# Substitutions in a minibinder against Fluviicola ArsR

This site on the regulatory protein ArsR from Fluviicola mixes aromatic and aliphatic side chains with charged groups and exposed backbone, mostly on strands and loops. A helical binder has to cover the nonpolar surface without stripping water from polar atoms that it cannot pair with.

Target sequence: MGAKKKHIFKHETNRNAELGLIVSASARIEILEYLDNHQIMNIPMLEQFIPLHKKTLNHHVSLIERCGLIKGYYLGNTYFWSKNEDMLEEWDKIRWSFTT

Starting binder, 74 residues: SVIDMLADIAGALFDAVEADPSSKRAKRQARGLIRRSENRLRRVIDNGGSKDQVEPTKFILLIARKLLKKHLAQ

This is the structural model for those sequences.
Amino acid sequence: MGAKKKHIFKHETNRNAELGLIVSASARIEILEYLDNHQIMNIPMLEQFIPLHKKTLNHHVSLIERCGLIKGYYLGNTYFWSKNEDMLEEWDKIRWSFTT
Amino acid sequence: SVIDMLADIAGALFDAVEADPSSKRAKRQARGLIRRSENRLRRVIDNGGSKDQVEPTKFILLIARKLLKKHLAQ
């Protein structure tokens, strides 16, 4: 049902709706603002600042990663993320949601 | 690989800086990691390196520079 309606609209409009869904959860807004302020993150860092279980944080980060806003790499045994520099305009589009 | 070794160093250094942000040893190691990562990035780009080689090296460099900035803010 929803996938068929997406083909009616411009790609940019569907992308904006996807970004809206990403920032529709308080947890994801906090994660995004944390990364914007600290430049890098991993799950242990997020656990110190966001009162959510590790599995819940992983789920939210995976949604953000799937939409392309972040990229990650293993450093030692820990997976780190930073902002995807190809998506800086999209970061600008969602920054309105941050409390600063 | 060289990239894997640099990534391991970066991970260990991140842990060390988190444990003791004022460590002069960690500061020296962060500067060393920056130099190694810059040199690796230059060689990869000069040799026509793929995105798969360039992106991890850039990420390691970002980590090393962040760790140095965090140390200097102490």

The binder meets the target with helices 1 and 3. Each variant is compared with the parent sequence, meaning the best design up to that point. All structures and outcomes here come from computation, and none reflects a measured affinity.

## F59Y

F59Y is likely a major setback. In the parent sequence, Phe59 on binder helix 3 lies against target Tyr73, Leu75, Phe80, Trp81 and Ser82. With tyrosine, no reliable binding arrangement is predicted. The only addition is a hydroxyl, which may lack room or a hydrogen-bond partner in these largely nonpolar surroundings. Phe59 stays.

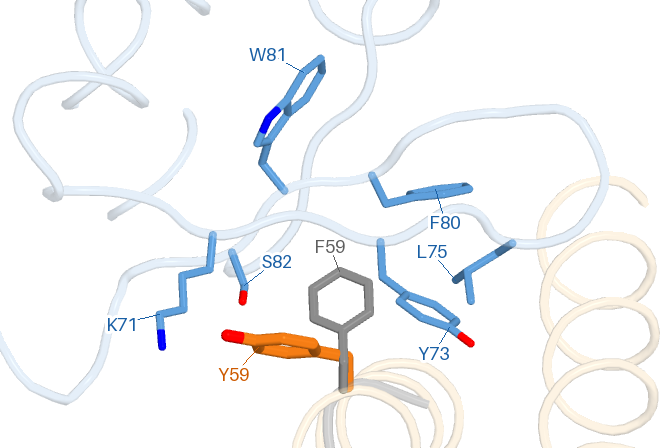
F59Y laid onto the parent's pose, with the old side chain gray, the new one orange, and target Lys71, Tyr73, Leu75, Phe80, Trp81 and Ser82 blue. Dashes in these pictures mark polar contacts in a single prediction; a bond that most other predictions lack is treated as absent in the text.

## D4G

Introducing D4G into the binder leaves its predicted affinity about unchanged. Neither aspartate nor glycine at this helix 1 position keeps a consistent contact with the target, so the carboxylate appears dispensable. The substitution is not carried forward.

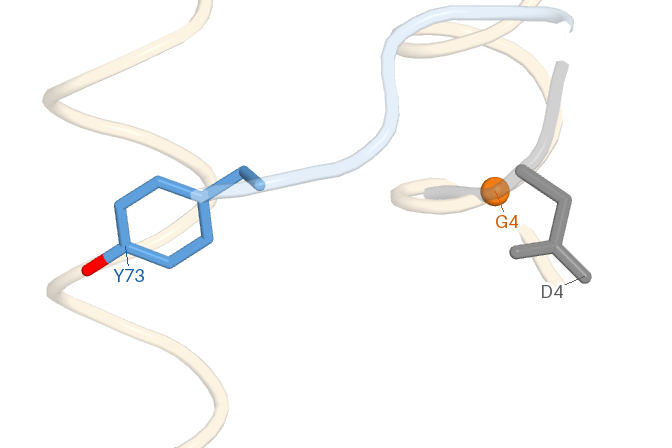
D4G, shown with target Tyr73.

## I63M

I63M is predicted to make the binder far superior to the parent sequence. Both side chains reach from helix 3 to target Ile40, Leu75 and Phe80, so the partners alone do not explain the gain. Unbranched, flexible methionine may fit among them better than β-branched isoleucine, and it is generally more at home in a helix. Met63 joins the parent sequence.

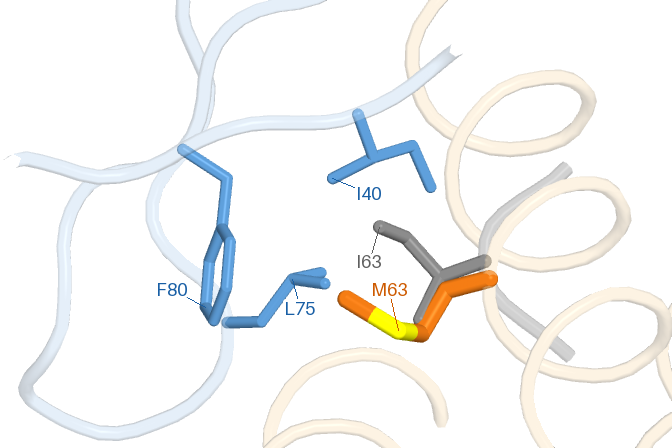
I63M, shown with target Ile40, Leu75 and Phe80.

## K66L

K66L is likely a wash. Lys66 on binder helix 3 hydrogen-bonds to the backbone of target His38 and rests against Ile40. Leucine gives up that bond but touches both Gln39 and Ile40, so added packing plausibly offsets the lost polar contact. Lys66 is retained.

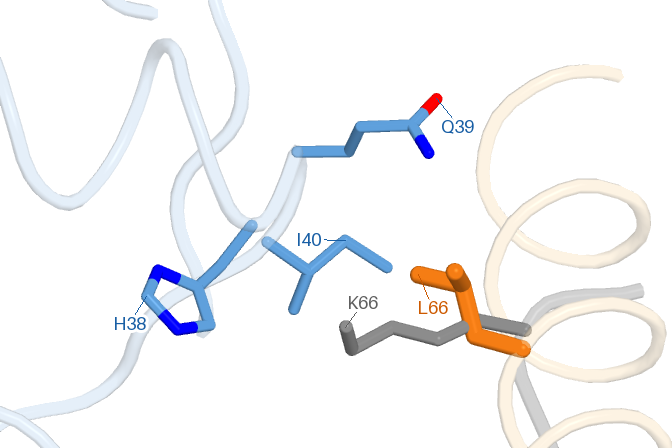
K66L, shown with target His38, Gln39 and Ile40.

## F59Y in the Met63 background

Introducing F59Y into the Met63 parent sharply lowers its predicted affinity. Binder Phe59 here reaches target Ile40 as well as its earlier partners, and tyrosine again leaves the complex without a dependable pose. The change at position 63 does not appear to make the hydroxyl any easier to accommodate, and Phe59 stays.

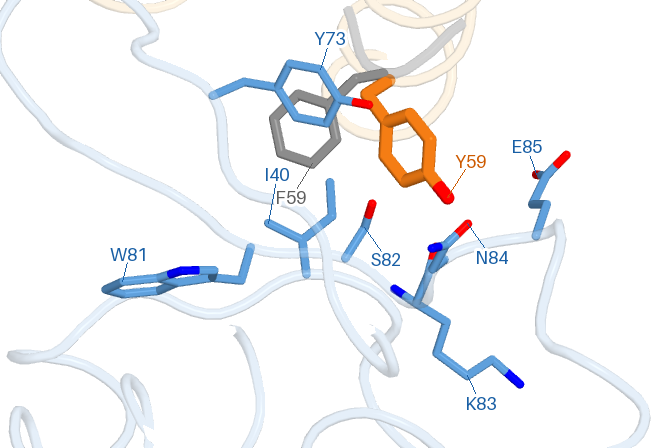
F59Y laid onto the parent's pose, with target residues including Ile40, Tyr73, Trp81 and Ser82.

## A7S

In terms of predicted binding, A7S makes the binder inferior to the parent sequence. Ala7 on binder helix 1 touches target Leu75 and forms a backbone-to-backbone hydrogen bond with Gly76. Serine keeps that bond and adds one to the backbone of target Tyr74, but loses the Leu75 contact. The new bond may not repay the cost of desolvating a hydroxyl beside a nonpolar residue. Ala7 is kept.

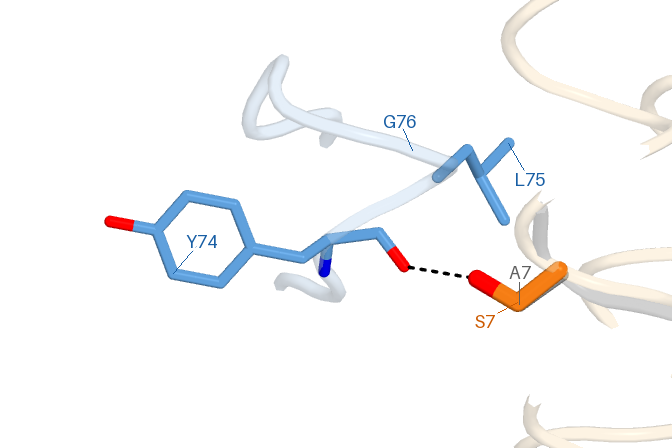
A7S, shown with target Tyr74, Leu75 and Gly76.

## G11Y

G11Y is likely a large setback. Gly11 on binder helix 1 only grazes target Leu75 and Gly76, and the tyrosine variant cannot be placed on the target with confidence. Glycine probably lets the helix approach closely where an aromatic ring would collide, so a position with little contact can still matter. Gly11 remains.

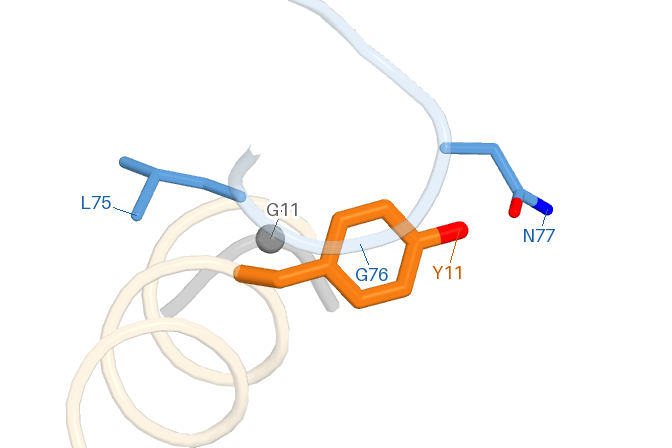
G11Y laid onto the parent's pose, with target Leu75, Gly76 and Asn77.

## P56R

Introducing P56R into the binder increases its predicted affinity. Proline and arginine both lie against target Tyr73, while binder Phe59 loses its contact with target Ile40, so the contacts offer no clear explanation. One possibility is that replacing proline restores a backbone NH and regularizes helix 3, while the long side chain still covers the ring. Arg56 is carried forward.

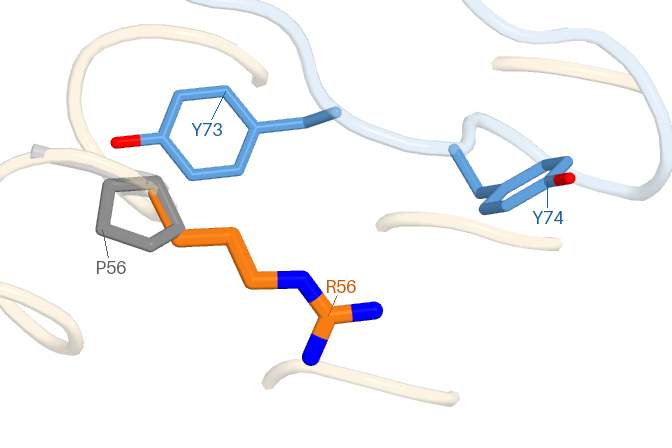
P56R, shown with target Tyr73 and Tyr74.

## R56K

R56K is expected to leave binding on par with the parent sequence. Lysine takes over the contact with target Tyr73, and binder Lys51 no longer sits near the like charge of target Lys71, with no evident benefit. The tie suggests that the guanidinium group is not essential and that either long, helix-compatible side chain serves. Arg56 stays.

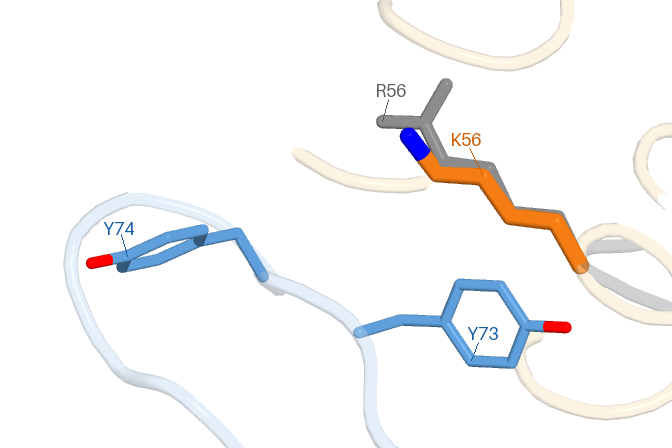
R56K, shown with target Tyr73 and Tyr74.

## A7Y

A7Y is likely a severe setback. In the current parent, the only steady contact of binder Ala7 is its backbone hydrogen bond to target Gly76. Tyrosine leans on target Tyr73 and Leu75 but loses that bond.

Helix 3 changes too: binder Glu55 loses its hydrogen bond to target Tyr73, and binder Phe59 and Lys66 leave target Trp81 and Ile40, respectively. A new salt bridge from binder Lys58 to target Glu85 and a contact from binder Leu62 to target Gln39 do not compensate. The ring seems to shift the whole binder, and the variant is dropped.

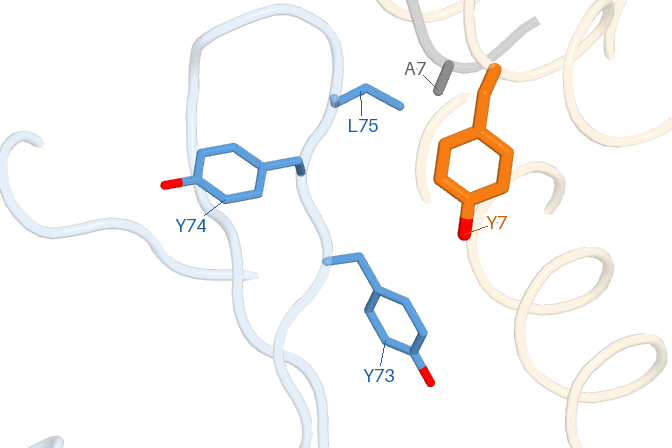
A7Y, shown with target Tyr73, Tyr74 and Leu75.

## A7L

Introducing A7L greatly decreases the binder's computed affinity. Leucine touches target Leu75, but the backbone bond to Gly76 disappears, as do the links from binder Glu55 and Phe59 to target Tyr73 and Trp81. Binder Lys58 gains the salt bridge to target Glu85, and binder Phe59 reaches target Ile40. The resemblance to A7Y suggests that branched bulk displaces the binder much as a ring does. Ala7 stays.

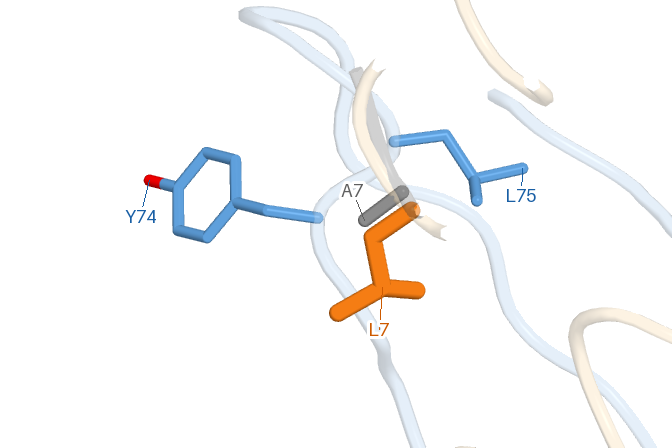
A7L, shown with target Tyr74 and Leu75.

## M63L

In modelled binding, M63L is far inferior to the parent sequence. Leucine keeps target Ile40 and Leu75 but no longer reaches Phe80. Binder Ala10 also loses target Leu75, and binder Leu62 loses target Ile40, although the like-charge pairing of binder Lys51 with target Lys71 is relieved. A shorter, forked side chain may sit poorly here and loosen its neighbors. Met63 is retained.

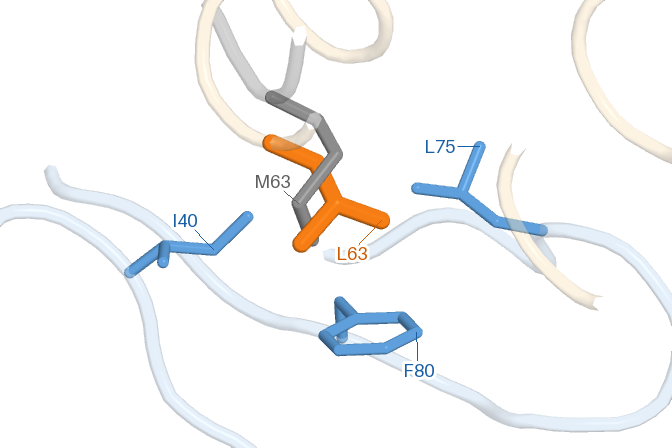
M63L, shown with target Ile40, Leu75 and Phe80.

## E55D

E55D is likely an improvement. Glu55 on binder helix 3 forms a salt bridge with target Lys71, hydrogen-bonds to Tyr73 and lies near the like charge of Asp86. Aspartate keeps both charge relationships and loses the hydrogen bond, so the contacts do not account for the gain. A shorter side chain might hold the salt bridge at a lower cost in flexibility. Asp55 enters the parent sequence.

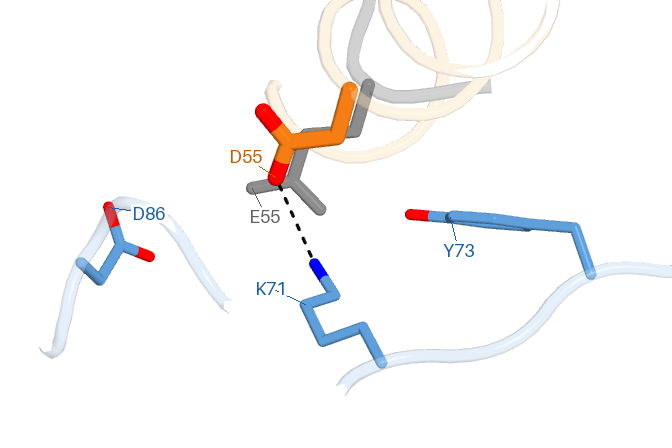
E55D, shown with target Lys71, Tyr73 and Asp86.

## D52E

Introducing D52E leaves the predicted affinity essentially unchanged. Either acid at this helix 3 position only brushes target Tyr73. The charge is conserved and the extra methylene finds no new partner, which fits a peripheral role. Asp52 remains.

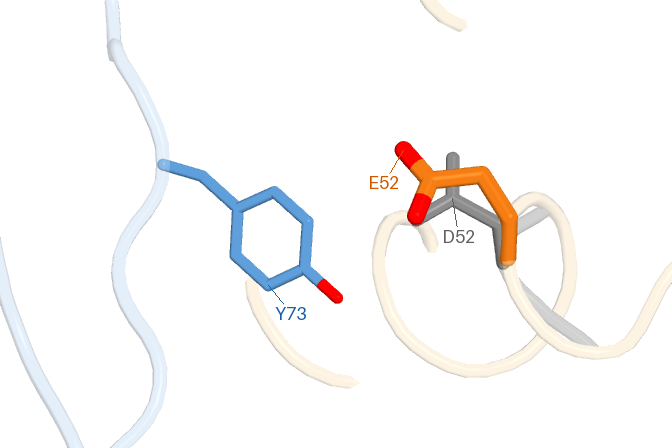
D52E, shown with target Tyr73.

## M63S

M63S is expected to make the binder inferior to the parent sequence. Serine makes only glancing contact with target Ile40 and Leu75 and none with Phe80, while binder Phe14 gains contacts with target Ile40 and Leu75. That partial compensation may be why the penalty is milder than for leucine in the preceding parent. Met63 stays.

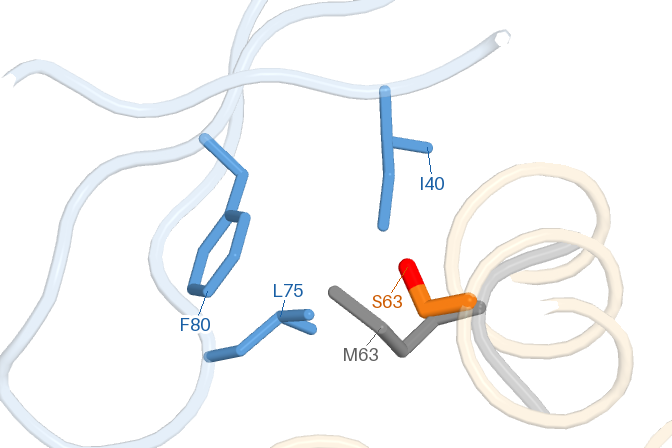
M63S, shown with target Ile40, Leu75 and Phe80.

## A7M

A7M is likely neutral. Methionine lies along target Tyr73 and Leu75 while preserving the backbone bond to Gly76 that tyrosine and leucine lose. A flexible chain can presumably bend aside without moving the helix, so size alone does not seem to govern this position. The extra packing brings no clear gain, and Ala7 is kept.

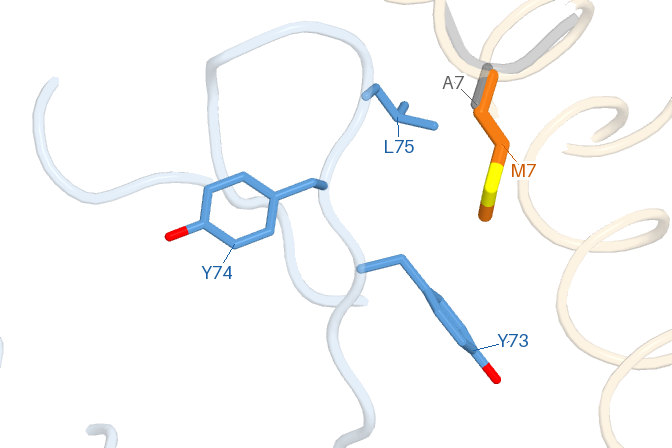
A7M, shown with target Tyr73, Tyr74 and Leu75.

## M63L in the Asp55 background

Introducing M63L into the Asp55 parent strongly decreases its predicted affinity. Leucine again contacts target Ile40 and Leu75 and misses Phe80. Binder Ala10 again loses target Leu75, and this time binder Lys66 comes away from target Ile40. The same result in two backgrounds points to side-chain shape as the cause, and Met63 is retained.

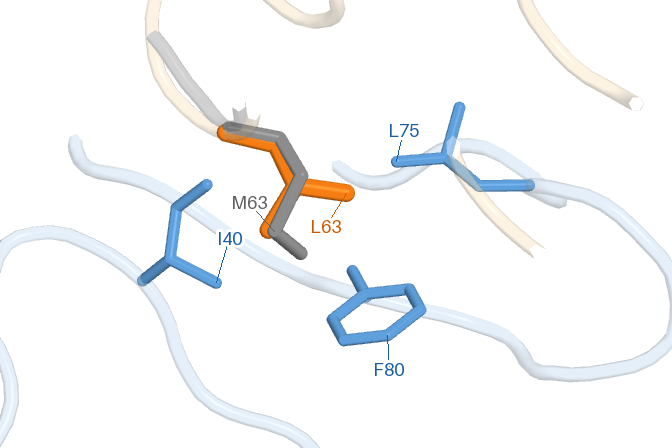
M63L in the Asp55 background, shown with target Ile40, Leu75 and Phe80.

## The resulting design

The best design is E55D+P56R+I63M. It is predicted to bind far better than the starting binder, and its interface is modelled with confidence.

Final sequence: SVIDMLADIAGALFDAVEADPSSKRAKRQARGLIRRSENRLRRVIDNGGSKDQVDRTKFILLMARKLLKKHLAQ

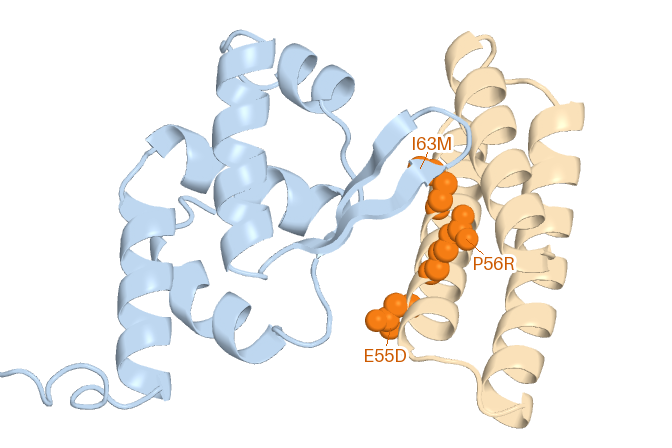
The final complex, with the target pale blue, the binder pale orange, and the side chains changed by E55D+P56R+I63M as orange spheres.

## What this target wants from a binder

The predictions favor a nonpolar center on helix 3. Binder Phe59 covers target Tyr73, Leu75, Phe80, Trp81 and Ser82, while a long, unbranched Met63 spans target Ile40, Leu75 and Phe80. Binder Ala10, Phe14 and Leu62 extend this patch, though no variant tests them.

Around the center, they favor a short acid at binder position 55 to pair with target Lys71, and arginine or lysine over proline at 56 against target Tyr73. On helix 1, they favor glycine at 11 and alanine or flexible methionine at 7, with the backbone bond to target Gly76 intact. Binder positions 4, 52 and 66 tolerate the substitutions tried.

The predictions disfavor a hydroxyl at binder position 7 or 59, tyrosine or leucine at 7, tyrosine at 11, and branched or small polar side chains at 63. An added contact is no guarantee of a gain, especially when it comes at the expense of contacts elsewhere.